# Fitting a minibinder to elongation factor P

A tyrosine on a strand of elongation factor P sits among hydrophobic side chains, with polar and acidic residues nearby. What should a 68-residue minibinder offer such a surface?

Target: MAERANDIRPGQVLEHNGGLFLVVGIMHTQPGKGGAYIQAEMKNIKTGAKHYERFRSDATIRRAILDEEEYVYLFTEGNIVNLMHPSNYEQITINLDLLGEKKIYLQDNMKIKVVAYQDKIISAHVPDYVTLAVKETESVIKGQTATASYKPAILENGMRVNVPQFIKEEDKIVVYTPGDSYYERVKE

Starting binder: MYKEKYNKEELEILLLAAKQYFKHKKKKKSGPVSKVFNFLSRQVGEKIGITEEEFAKVMDEIYEEYYQ

The two are predicted to dock like this:
Amino acid sequence: MAERANDIRPGQVLEHNGGLFLVVGIMHTQPGKGGAYIQAEMKNIKTGAKHYERFRSDATIRRAILDEEEYVYLFTEGNIVNLMHPSNYEQITINLDLLGEKKIYLQDNMKIKVVAYQDKIISAHVPDYVTLAVKETESVIKGQTATASYKPAILENGMRVNVPQFIKEEDKIVVYTPGDSYYERVKE
Amino acid sequence: MYKEKYNKEELEILLLAAKQYFKHKKKKKSGPVSKVFNFLSRQVGEKIGITEEEFAKVMDEIYEEYYQ
């Protein structure tokens, strides 16, 4: 169903110029004369690239409704990631490249969000928060516990991240995966 | 045997899991099959309350009936 640009809201996805764009922000403008328009800040779903577009408020736009489904990661063979649905046990595969640099987070039994449009898989996402053990980090330096400065750590998956001074080897931490950053320590 | 032990909804879950397991096993090399089995065993165990041993026995019975 076609919609009008005036009805665009953040969080909606648009089909525009052969691509899919997530609306992240809008601004309505109503000049003293002439028609109103919408300035939309958008993000390409596949590339993450920012895109700015201006629509007349009465312009017809094409809203895309995406299908999102969670699957459970089972294993990877070469570049092929094998996933299984937790309820209907449907098996699907995705190319490892679809995860990009975030493939470093893959763990057995991890929930992977798979996004499809018109029955084609267009993206896949690891959880925003992943628990990982610290493999290596510097010992706490006496007197450093009062500082806000972070120190480097190597996690069990080989990833390098900056962590608070109180983090020590074999601690488990939660990583915020969109930023590849320390979020919190796991309480025992 | 298994048909008498489980109600209709439980049987549907077991048969669905078996279908996916044996489909995967037929097409895959031996290495990944245990990961599929372990996943299905855990998911089915959570849904219908059976142990891994019970699940394995039911899978064997379904194999003999439908997949030989």

Every structure and outcome here is a computed prediction, and no binding was measured.

The binder's first two helices gather around that tyrosine, the target's Y89, and reach across to its F75 and M84. Each variant is compared with the parent sequence, the best design so far. Substitutions are always in the binder.

## Q20H/H24S

In helix 1, Q20 lies against the target's Y89 and makes a backbone hydrogen bond with Q91, while H24 contacts F75 and Q91. Is Q20H/H24S worth making for tighter binding? Probably not, as predicted binding looks unchanged. S24 loses touch, but H20 hydrogen-bonds to the target backbone at N88 and Y89, perhaps compensating.

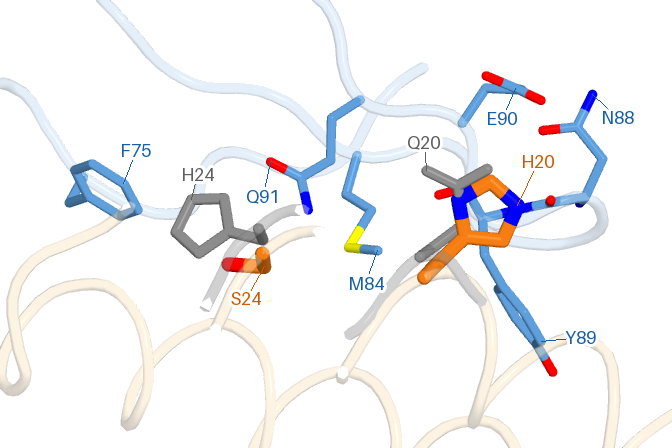
Q20H/H24S near target F75, Y89 and Q91, with old side chains gray, new ones orange and target residues blue. The close-ups each come from a single predicted structure, whose polar contacts are dashed; the text goes by what most predictions agree on, which may be fewer bonds.

## V36M/F39Y

In helix 2, V36 grazes the target, and F39 covers its V72, L74, M84 and P86. Which binds more tightly, V36M/F39Y or the parent sequence? The parent, by prediction. The variant cannot be placed reliably; extra bulk or a hydroxyl may suit this nonpolar patch poorly.

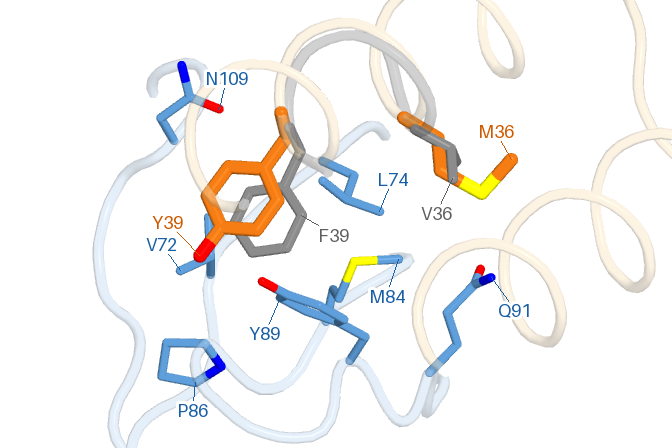
V36M/F39Y near target V72, L74 and M84.

## L16V/P32L

L16 rests on the target's N88 and Y89, and P32, early in helix 2, on F75 and E77. Does L16V/P32L help or hinder? It is a predicted hindrance. No dependable structure emerges, though valine's shorter reach is one possible cause.

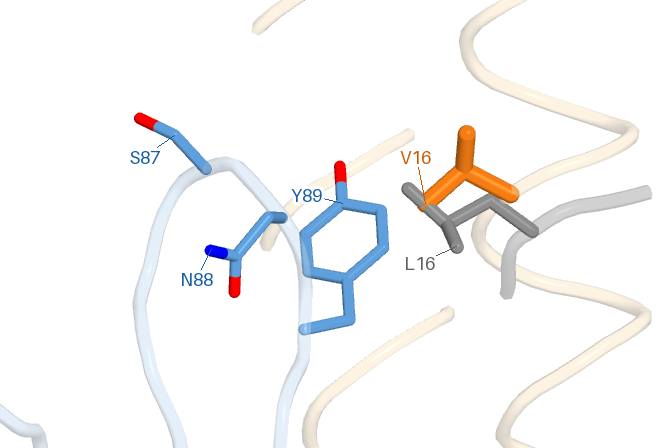
L16V beside target N88 and Y89.

## V36L/R42Y

V36 brushes the target's L74 and M84, and R42 hydrogen-bonds to N109. How does V36L/R42Y compare? It is expected to bind far worse. Its placement is uncertain, but leucine may crowd the interface, and tyrosine may not reproduce arginine's bond.

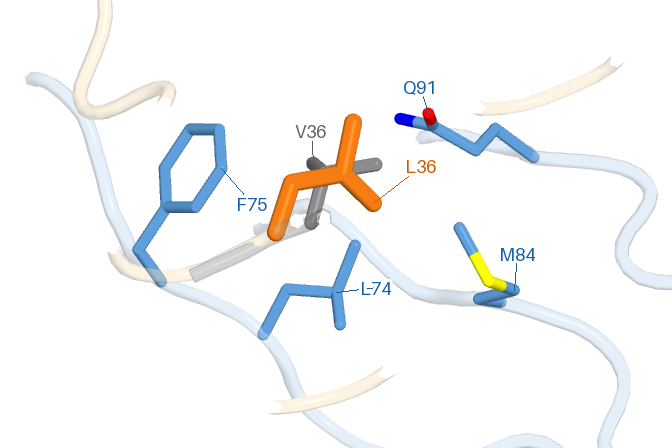
V36L near target L74, F75 and M84.

## Q20L/F39M/Q43V

Q20 and Q43 both touch the target's Y89, and F39 covers the nonpolar patch. Is binding preserved in Q20L/F39M/Q43V? No, the prediction drops sharply, with no trustworthy arrangement. Removing two amides and a ring evidently gains nothing, although the blame cannot be divided.

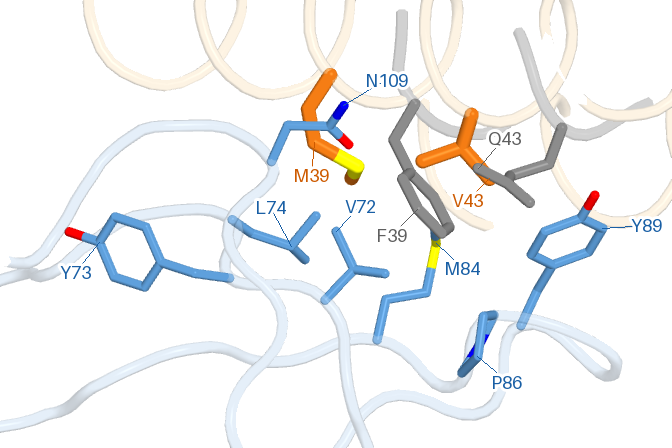
F39M/Q43V near target M84, P86 and Y89.

## F39V/V44N

F39 spans four target residues, and V44 leans on Y89. Is F39V/V44N worth synthesizing? No, it is predicted to bind far worse. The complex is unresolved; shrinking one hydrophobic side chain and making another polar plausibly weakens both contacts.

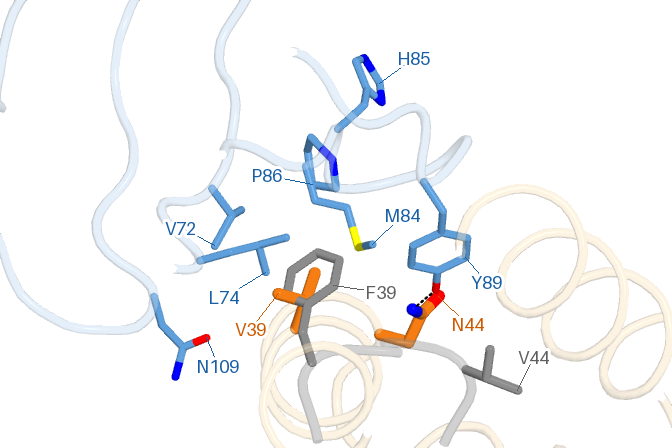
F39V/V44N near target L74, M84 and Y89.

## Q20N/P32L

Q20 meets the target's Y89 and Q91, and P32 meets F75 and E77. Does Q20N/P32L or the parent sequence bind better? The model favors the parent and leaves the variant's position unclear. P32L has now appeared in two losses, which makes it a suspect.

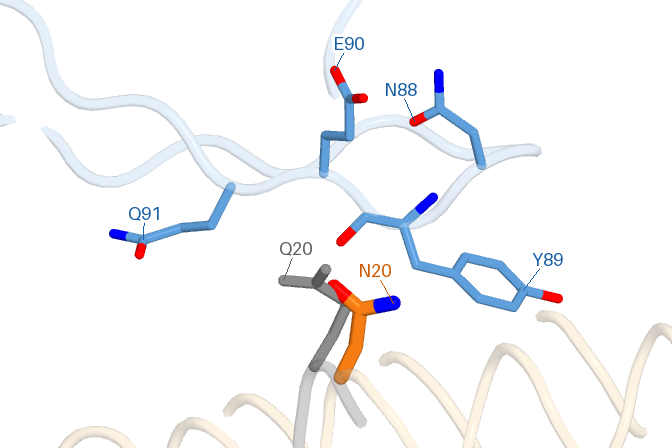
Q20N beside target Y89 and Q91.

## M1S/P32H

M1 has no lasting target contact, and P32 sits against F75 and E77. What is the verdict on M1S/P32H? It is a predicted help and becomes the parent sequence.

H32 keeps both contacts and adds a hydrogen bond to E77, while S1 stays uninvolved. Histidine is thus the likelier contributor, offering a ring to the phenylalanine and a donor to the carboxylate, which leucine cannot. The gain comes despite looser contact from F39 to P86 and from Q43 to Y89.

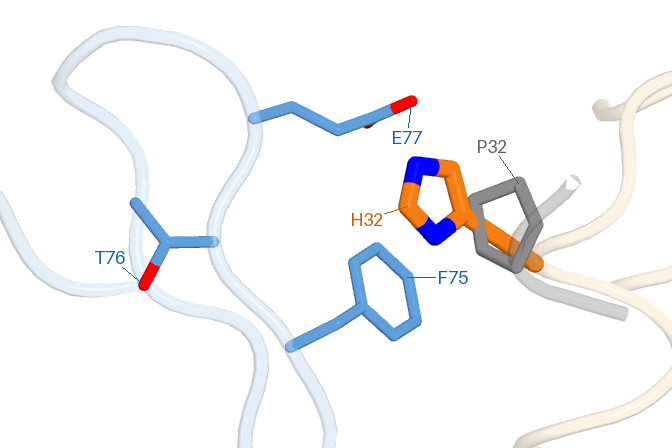
P32H beside target F75 and E77.

## L16K/A17D

L16 and A17 both nestle against the target's Y89. How does the binder fare after L16K/A17D? Computed binding is far worse. No convincing complex forms in the model, perhaps because covering the tyrosine would now bury charges.

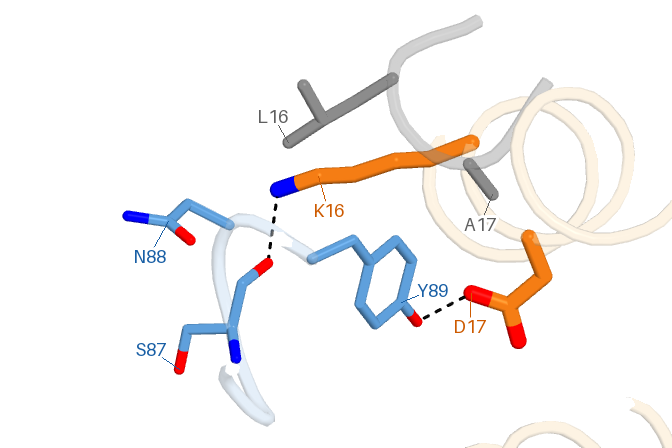
L16K/A17D near target N88 and Y89.

## L16P/K35I

L16 touches the target's N88 and Y89, while K35 contacts F75 and forms a salt bridge with D108. Does binding survive L16P/K35I? It is predicted to be reduced. P16 scarcely reaches Y89 and may distort its helix. I35 finds L74 and F75 but cannot pair with the aspartate.

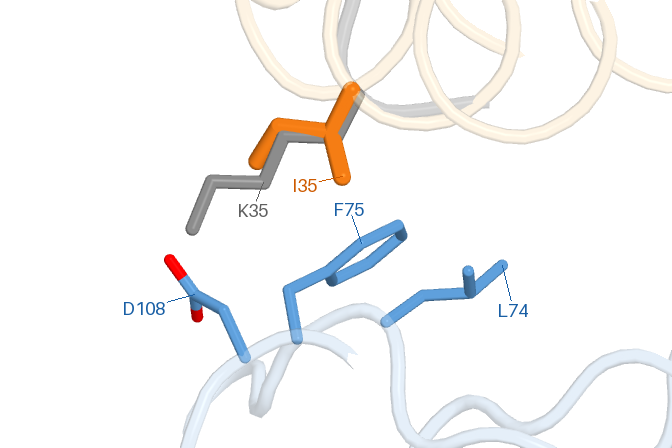
K35I near target L74, F75 and D108.

## Q20W/H24R/Q43L

Q20 contacts the target's Y89, H24 meets F75 and Q91, and Q43 skims P86 and Y89. Is Q20W/H24R/Q43L worth making? No, far weaker binding is expected. The contacts cannot be read, but tryptophan and arginine may be too bulky here.

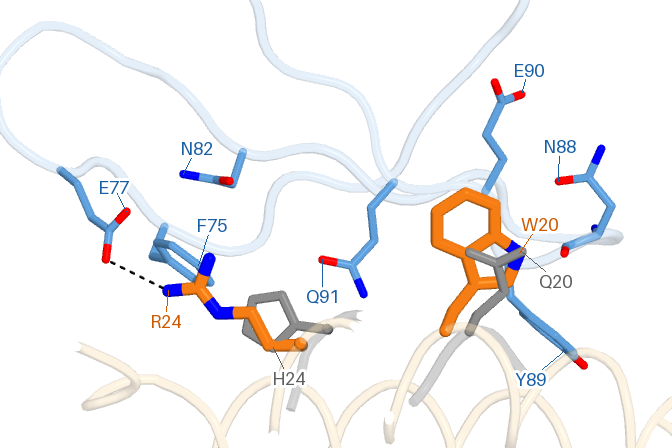
Q20W/H24R near target F75, Y89 and Q91.

## F39W/V44G/K47Y

F39 covers the target's V72, L74 and M84, V44 touches Y89, and K47 only brushes the site. Which binds more tightly, F39W/V44G/K47Y or the parent sequence? The parent, by a wide predicted margin. Without a reliable structure, we can only suspect that tryptophan overfills the patch or that glycine loosens the helix.

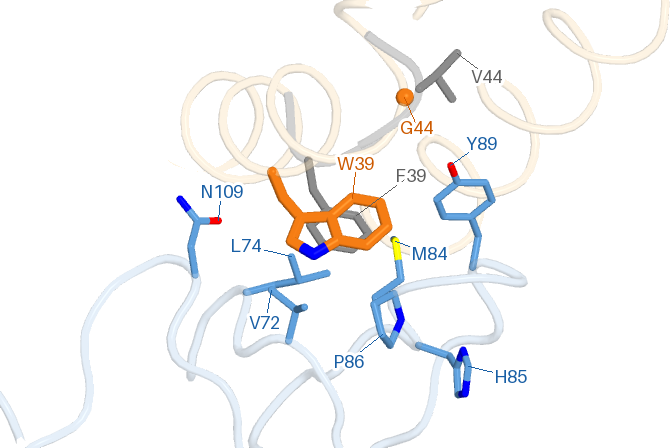
F39W/V44G near target L74, M84 and Y89.

## Q20N/Q43E

Q20 lies on the target's Y89, and Q43 lightly touches P86 and Y89. Is Q20N/Q43E a help, a hindrance or neither? The model calls it a help, and both substitutions carry forward.

N20 retains Y89, and E43 settles against P86. Elsewhere F39 regains P86 and K47 hydrogen-bonds to Y89, suggesting that helix 2 seats better. Q20N lost earlier alongside P32L, so a paired result cannot judge one substitution.

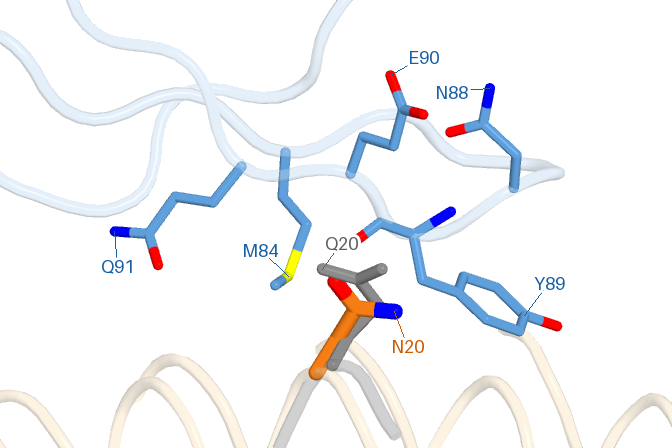
Q20N near target N88, Y89 and Q91.

## H24A/F39Y

H24 contacts the target's F75 and hydrogen-bonds to Q91, while F39 again covers the whole patch. Where does H24A/F39Y leave binding? Far below the parent sequence, in the prediction.

A24 hardly reaches Q91, and Y39 gives up P86. Some contacts appear elsewhere, but the R42 bond to N109 and the V36 contact with M84 vanish. Since shortening position 24 was tolerated in Q20H/H24S, suspicion leans toward F39Y.

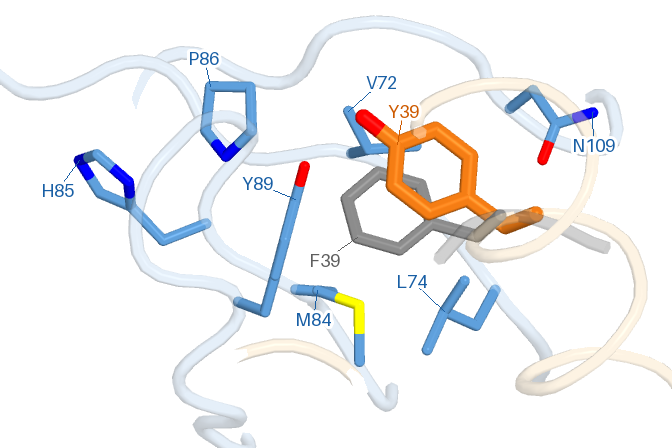
F39Y near target V72, L74, M84 and P86.

## A17Y/K35I

A17 sits against the target's Y89, and K35 pairs with D108. Is binding preserved in A17Y/K35I? No, computed binding falls steeply, and the binder's position is doubtful. Tyrosine may not fit alanine's space, and isoleucine again removes the charge.

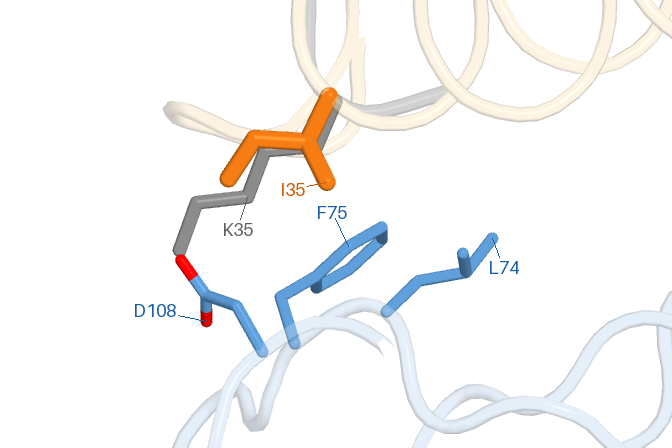
K35I near target L74, F75 and D108, overlaid on the parent's pose.

## H24M/K28H/K47E

H24 meets the target's F75 and Q91. K28, in the loop between the helices, touches F75 and forms a salt bridge with E77, and K47 hydrogen-bonds to S87 and Y89. Is H24M/K28H/K47E worth synthesizing? Likely yes: predicted binding improves, and this becomes the parent sequence.

M24 lies across F75 and Q91, H28 keeps F75 and hydrogen-bonds to E77, and E47 leaves the interface. A better fit around F75 may outweigh the lost polar bonds, though no substitution is tested alone.

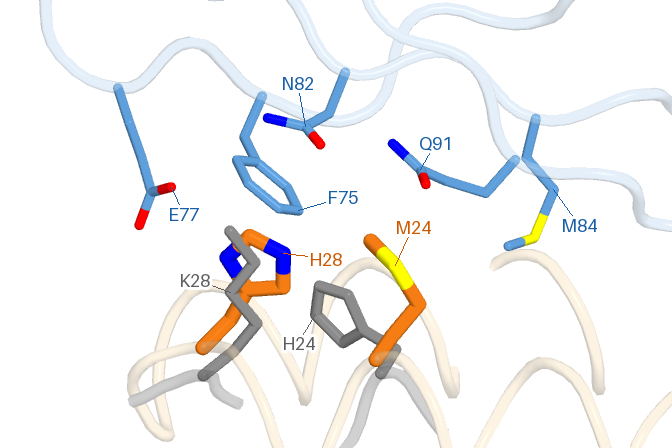
H24M/K28H near target F75, E77 and Q91.

## I13V/V33M

I13 touches the target's Y89, while V33 has no consistent contact. Does I13V/V33M or the parent sequence bind more tightly? Neither; their predictions look equivalent, so the parent stays. V13 still reaches Y89 and M33 remains out of contact, which probably explains the tie.

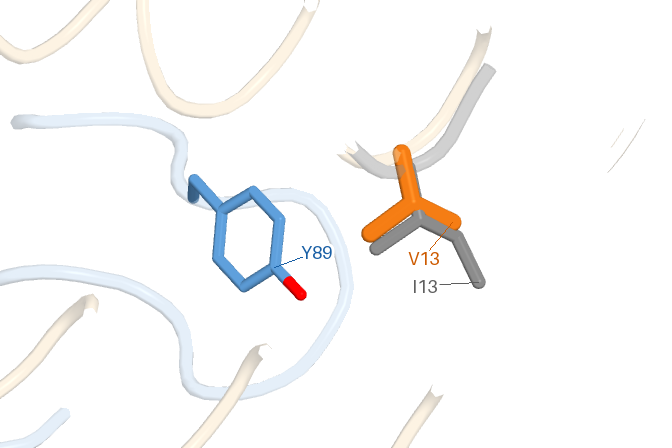
I13V beside target Y89.

## What the target asks for

The best design carries M1S/Q20N/H24M/K28H/P32H/Q43E/K47E. It is predicted to bind far better than the start, with a confidently modelled interface.

Final binder: SYKEKYNKEELEILLLAAKNYFKMKKKHKSGHVSKVFNFLSREVGEEIGITEEEFAKVMDEIYEEYYQ

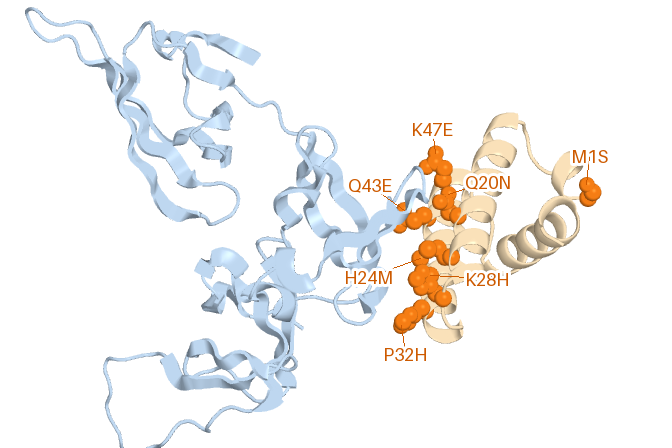
The final complex, with the target pale blue, the binder pale orange and substituted side chains as orange spheres.

Around the target's Y89, the predictions favor aliphatic side chains at binder positions 13, 16, 17, 40 and 44, with a small amide at 20. The V72, L74, M84 and P86 patch appears to want phenylalanine at 39, flanked by valine at 36 and glutamate at 43. At F75 and E77, methionine at 24 and histidines at 28 and 32 combine packing with hydrogen bonding. K35 and R42 supply partners for the target's D108 and N109.

The predictions discourage replacing F39, enlarging V36, putting leucine at 32, removing the charge at 35, or placing charges at 16 and 17. Each warning rests on combined substitutions, so it is firmest where the pattern repeats, as at F39.